# Side-chain changes in a minibinder against a DksA C4-type domain-containing protein

Target, a bacterial DksA C4-type domain-containing protein: MALTKEKIKYFKEKLEEEKKKLESELGQVGQKNPDVPGDWEVSPAKFDVDTSEEGELSSAFEELENRNAIEDSLEERLLFVNKALEKIKEGKYGICSGDGKDHPIEFKRLEANPAAMECMRHASEKFTL

Starting minibinder, 63 residues: SILERIRDRLRRERLNTKVIRRRFQERYGDSLAIRRIFQPILNHYQVLIDVVEILMREEAEAQ

Folding the sequences together gives this model.
Amino acid sequence: MALTKEKIKYFKEKLEEEKKKLESELGQVGQKNPDVPGDWEVSPAKFDVDTSEEGELSSAFEELENRNAIEDSLEERLLFVNKALEKIKEGKYGICSGDGKDHPIEFKRLEANPAAMECMRHASEKFTL
Amino acid sequence: SILERIRDRLRRERLNTKVIRRRFQERYGDSLAIRRIFQPILNHYQVLIDVVEILMREEAEAQ
Repeated sequence: MALTKEKIKYFKEKLEEEKKKLESELGQVGQKNPDVPGDWEVSPAKFDVDTSEEGELSSAFEELENRNAIEDSLEERLLFVNKALEKIKEGKYGICSGDGKDHPIEFKRLEANPAAMECMRHASEKFTL
Repeated sequence: SILERIRDRLRRERLNTKVIRRRFQERYGDSLAIRRIFQPILNHYQVLIDVVEILMREEAEAQ
């Protein structure tokens, strides 16, 4: 039922590896805006949108929208990875409290998503990770 | 594989949902109501992605 120390170490290592990848990907997707400290934004300046054709400008705007959504998704994932690492420090990793009673998160769910905060049932009912 | 294609499609749809949410936020303001409409949809896609990833791991183990 409870995760062993060996399994918790395994998931901690995976979470730390993912954290490094996410931080690297956030740096690649956008530069930090020096006018908005601590904010990762996709910079349109490097897209070179000098084109005069309306179709090319519309495509450039759509690409910017997609890059913003990608950055949002990376930031969201990093938030949950950090929350999971904090739960490891607290000794609460792998525990779902969806009904106010603690119970284990399925091992298969943690293997697929080490940052899962709820079991499959409660995640489906609340539509949460 | 077919599972990879399904997962990639679900990821694309989740990304598109974020694009739509941002368009609503830009037009109508970022409000708690808009977040409450879109967050359950985003969470549902994530649960489906997690299920598909579980199935992919089981398929790989069976081979």

The site is mostly helical and has two parts. Binder helix 1 lies along an acidic stretch of the target, where E65, D72 and E76 flank the nonpolar A69 and I70. Binder helix 2 meets a mixed surface that includes target K108, R109, E111, A112, A123, F127 and the loop residue N113.

All structures and outcomes here are computational predictions assessed at the interface, not measurements. Each candidate is made from, and compared with, the best design so far, called the parent.

## Contacts on both binder helices

V47F changes a helix 2 valine that rests against target A123. Predicted binding is much weaker, and the candidate cannot be placed reliably on the target. The phenyl ring may be too large for the space that valine occupies.

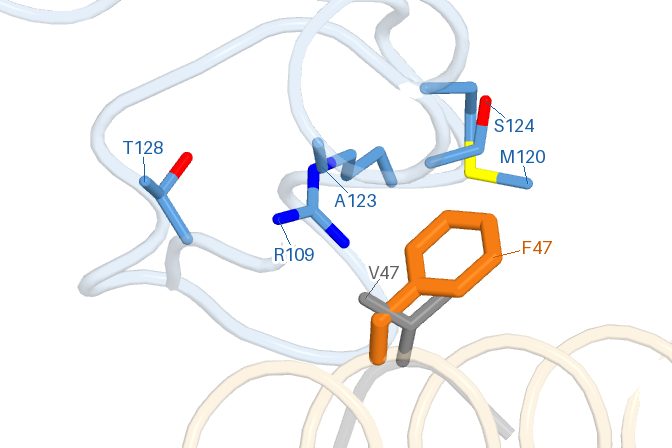
V47F near target R109, M120 and A123, with the old side chain in gray, the new one in orange and target residues in blue. Here and below, any dashes link polar atoms that lie close in one sampled model; some don't hold up in repeat predictions, and the text doesn't count them.

On helix 1, R14N replaces an arginine that forms a salt bridge with target E76. The mutation is predicted to impair binding severely. No dependable binding geometry emerges, plausibly because the short, neutral asparagine lacks both the reach and the charge to pair with that glutamate.

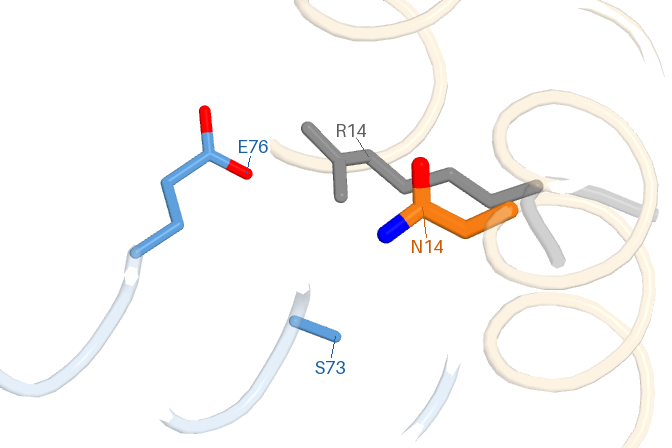
R14N beside target S73 and E76.

R57V alters a helix 2 arginine that lies against target E111 and A112, close to the like charge of target K14. Predicted binding is essentially unchanged, and the parent is kept. Valine retains the packing without the charge. Elsewhere, binder D50 and I54 gain contact with target M120, while D50 loses target N113 and binder V47 loses target A123, so gains and losses may cancel.

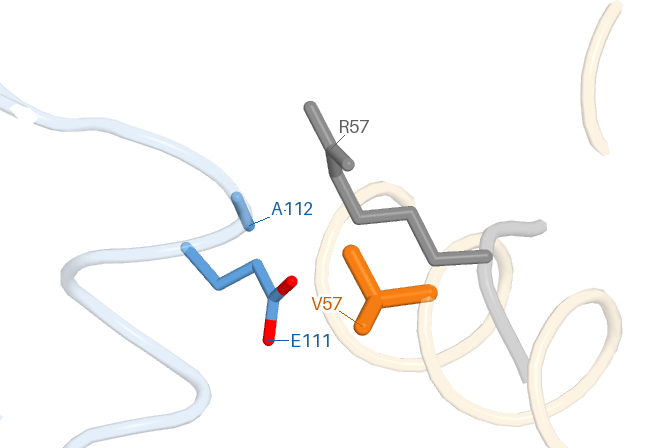
R57V beside target E111 and A112.

## Helix 2 opposite target R109 and A123

R22K and D50L are made together. In the parent, R22 touches target N68, while D50 forms a salt bridge with target R109 and a hydrogen bond with target N113. This candidate is expected to be a far weaker binder, and its position on the target is uncertain. Leucine can make neither polar interaction, though the lysine could also contribute to the loss.

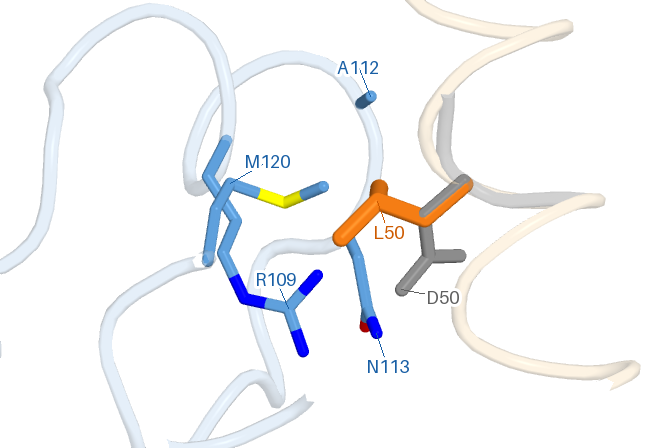
D50L, overlaid on the parent's pose, with target R109, A112, N113 and M120.

The pair V47W and E58D changes the valine next to target A123 and a glutamate that pairs with target K108. Predicted binding is greatly reduced, with no convincing arrangement of the complex. Tryptophan may crowd the site, as suggested for phenylalanine, and the shorter aspartate may reach the lysine poorly. Their effects cannot be separated.

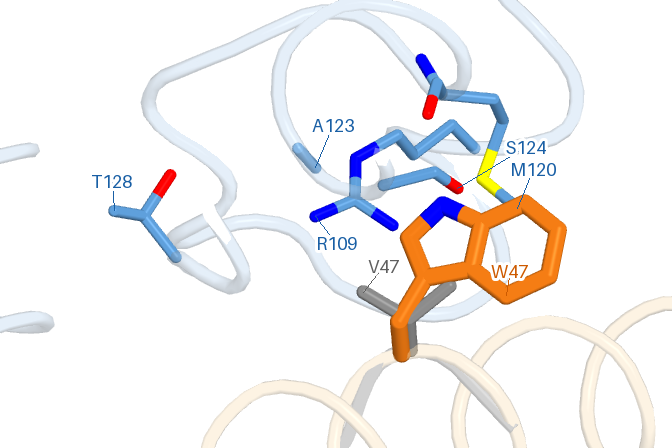
V47W, overlaid on the parent's pose, with target R109, M120, A123 and S124.

D50N alone converts the aspartate that engages target R109 and N113 into its amide. It is predicted to weaken binding sharply and leaves the binder without a well-defined placement. Because asparagine is almost the same size, the negative charge facing R109 is probably what matters.

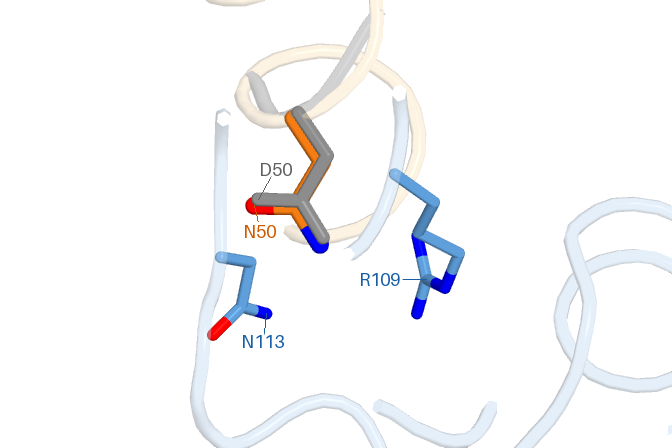
D50N, superimposed on the parent's pose, with target R109 and N113.

Q46E with D50E changes a glutamine that has no persistent target contact and lengthens the acid facing target R109 and N113. Predicted binding is far weaker, and the complex is poorly defined. Charge alone may be insufficient at position 50 if the geometry shifts, but the added acid at 46 could also be responsible. The starting design remains the parent.

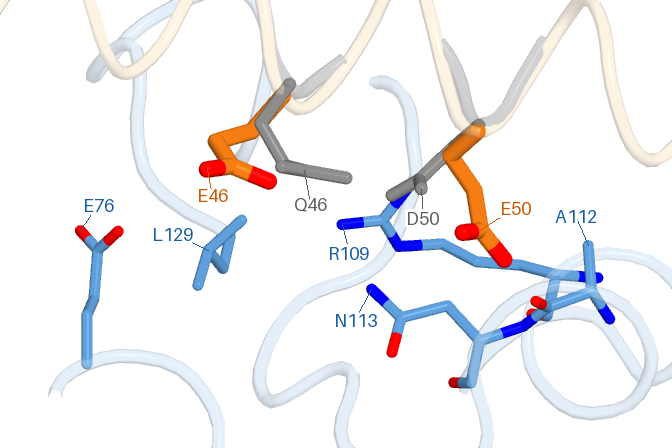
D50E and Q46E, superimposed on the parent's pose, with target E76, R109, A112 and N113.

## Around the target's acidic helix

K18F replaces a helix 1 lysine that forms salt bridges with target D72 and E76 and a hydrogen bond with target S73. Predicted binding is improved, and this candidate becomes the parent. The ring lies across target A69, D72, S73 and E76. Nearby, binder V19 gains contact with A69, binder R22 takes over from R21 in pairing with D72, and binder Q39 hydrogen-bonds to E76. Even acidic residues offer nonpolar carbons, and the ring probably covers these while its neighbors satisfy the charged ends.

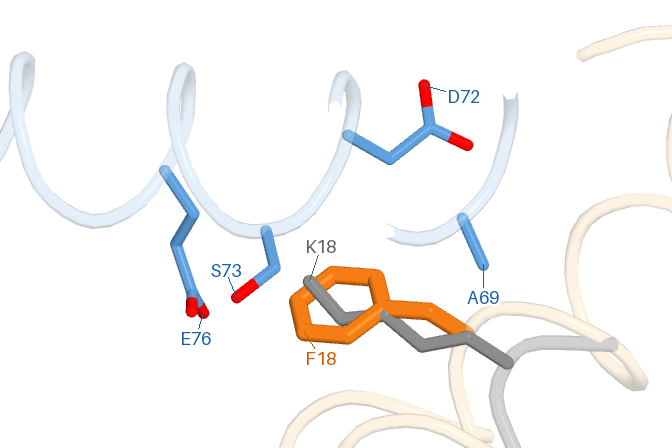
K18F with target A69, D72, S73 and E76.

N43D adds a negative charge at a helix 2 position that has no lasting contact with the target. The mutation is predicted to strengthen binding and is carried forward. The new aspartate sits near target E76, where repulsion would be expected, so the contacts do not explain the gain.

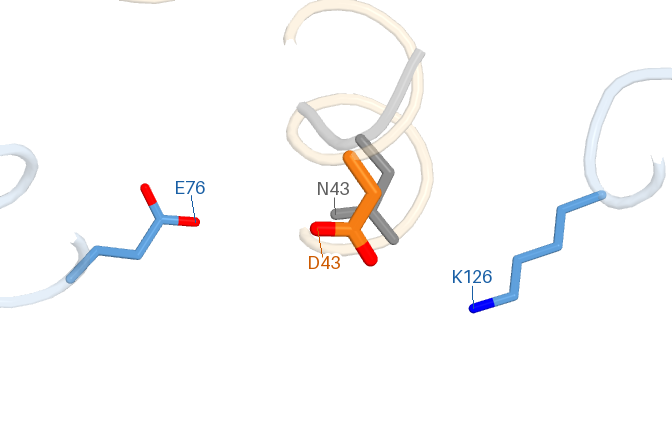
N43D with target E76 and K126.

L15I moves the branch point of a side chain nestled against target A69 and I70. Predicted binding is about the same, and the parent keeps its leucine. Isoleucine touches I70 but no longer A69, which suggests that this patch tolerates a small change in nonpolar shape.

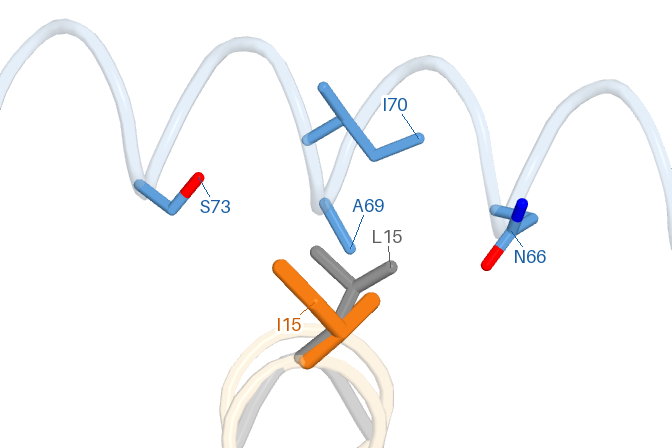
L15I among target N66, A69, I70 and S73.

F18S puts a small polar residue in place of the ring spanning target A69, D72, S73 and E76. The candidate is expected to be a much weaker binder and has no reliable docked position. Serine probably offers neither the broad coverage of phenylalanine nor the charged reach of the original lysine.

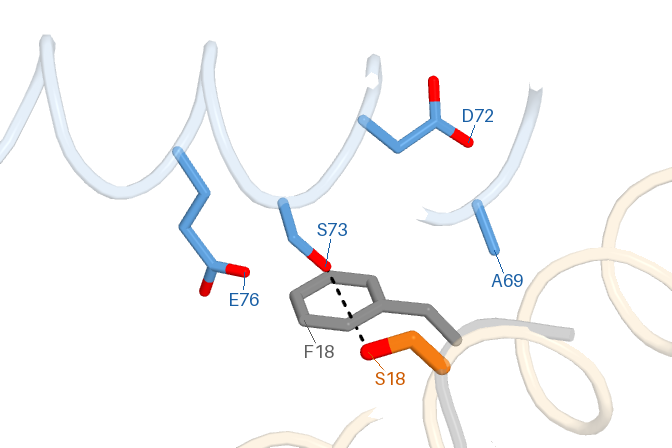
F18S with target A69, D72, S73 and E76.

## Helix 1 arginines and the surface around target A112

R23T and R57V together replace two arginines. In the current parent, R23 forms a salt bridge with target E65, and R57 hydrogen-bonds to the backbone of target E111. Predicted binding is strongly reduced. Neither new residue holds a contact with the target. Since R57V was neutral earlier, the lost E65 bridge is a plausible cause, but the parent has changed and R23T is not tested alone.

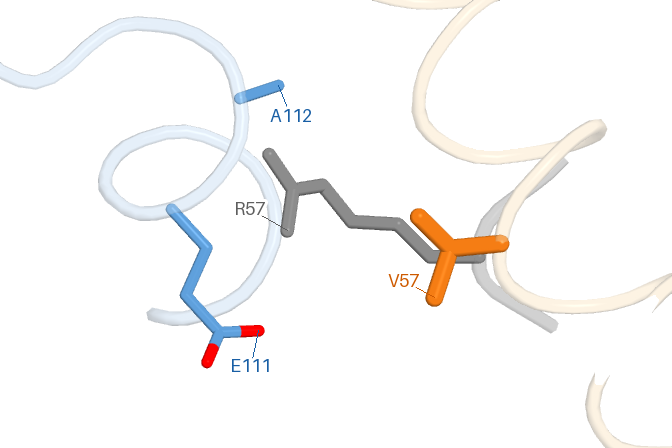
R57V next to target E111 and A112.

R14Y exchanges the arginine paired with target E76 for an aromatic residue. It is predicted to impair binding and is not kept. Tyrosine only grazes target S73 and E76. Binder D43 now lies near target E118 instead of E76, and binder V47 gains contact with target M120. As with asparagine at this position, loss of the salt bridge is the likely cost.

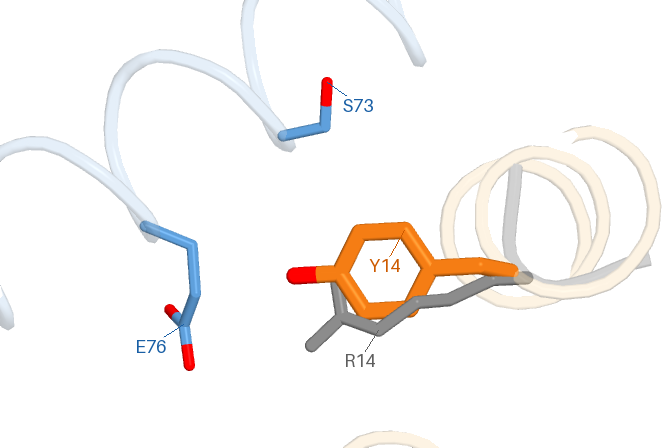
R14Y beside target S73 and E76.

P40E and R57N change a helix 2 proline that brushes target F127 and the arginine bonded to the backbone of target E111. Predicted binding is stronger, and both mutations enter the parent. E40 has no regular target partner and N57 only skims target A112, but binder R21 regains its bridge to target D72 and binder E53 settles against A112. The benefit may be indirect, for example a more regular helix without proline, although neither mutation can be credited separately.

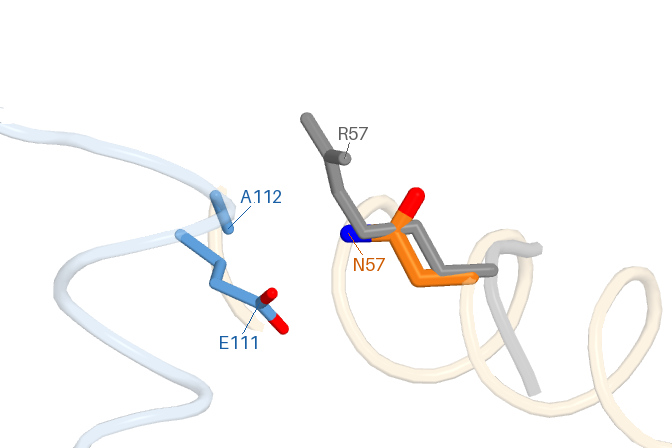
R57N beside target E111 and A112.

E40Y with D50Q alters the glutamate that has no target partner and the aspartate held by target R109 and N113. The pair is predicted to weaken binding greatly. Tyrosine leans on target F127, while glutamine hydrogen-bonds to R109 and N113 and touches target M120. The salt bridge is gone, however, as is the contact between binder E53 and target A112. This fits the charge requirement inferred from D50N, though the tyrosine may share responsibility.

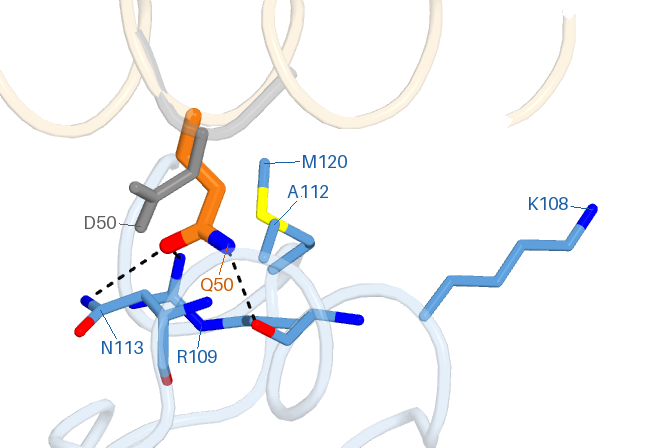
D50Q among target K108, R109, A112, N113 and M120.

E61L removes a helix 2 acid that sits near the like charge of target E111. Predicted binding is effectively unchanged, so the parent stands. Leucine finds no consistent partner, and binder E53 loses contact with target A112. Any relief of repulsion may be small or offset by that loss.

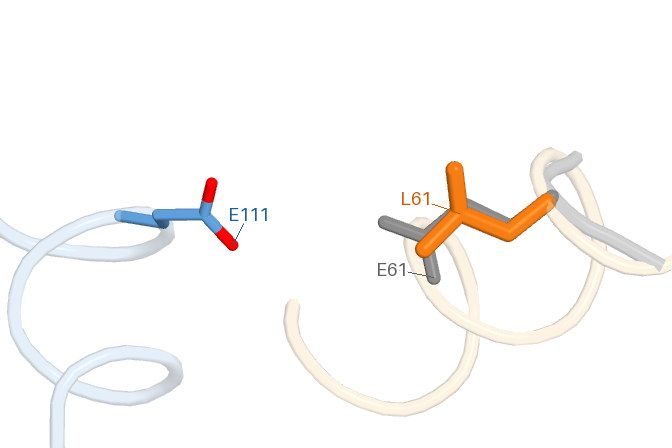
E61L near target E111.

## The whole interface

The best design carries K18F, P40E, N43D and R57N, and is expected to be a far stronger binder than the starting design. Its interface is predicted with confidence.

Final sequence: SILERIRDRLRRERLNTFVIRRRFQERYGDSLAIRRIFQEILDHYQVLIDVVEILMNEEAEAQ

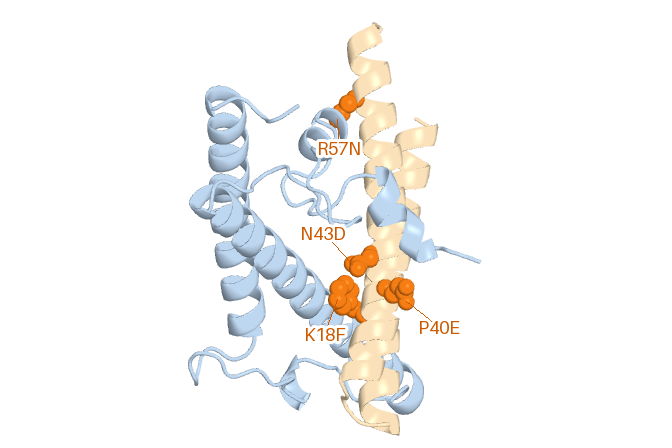
The final complex, with the target in pale blue, the binder in pale orange and side chains that differ from the start as orange spheres.

On binder helix 1, the predictions favor a nonpolar center bordered by positive charge. An aromatic ring at 18 covers the target helix from A69 to E76, and leucine or isoleucine at 15 meets target I70. Arginine is preferred at 14, opposite target E76, while binder R21 and R22 pair with target D72 and binder R23 with target E65. A small polar residue at 18 or an uncharged one at 14 is disfavored.

On helix 2, the predictions favor aspartate at 50, facing target R109 and N113. Every candidate that replaces it has much weaker predicted binding, although only D50N isolates the position. Position 47 suits a compact nonpolar residue against target A123 and F127, and large aromatics there are best avoided. Binder I54 and E58 meet target K108, but neither is varied alone. Aspartate at 43 and the combination of E40 and N57 are also favored, for reasons their own contacts leave unclear, whereas simply removing a like charge at 57 or 61 brings no predicted gain.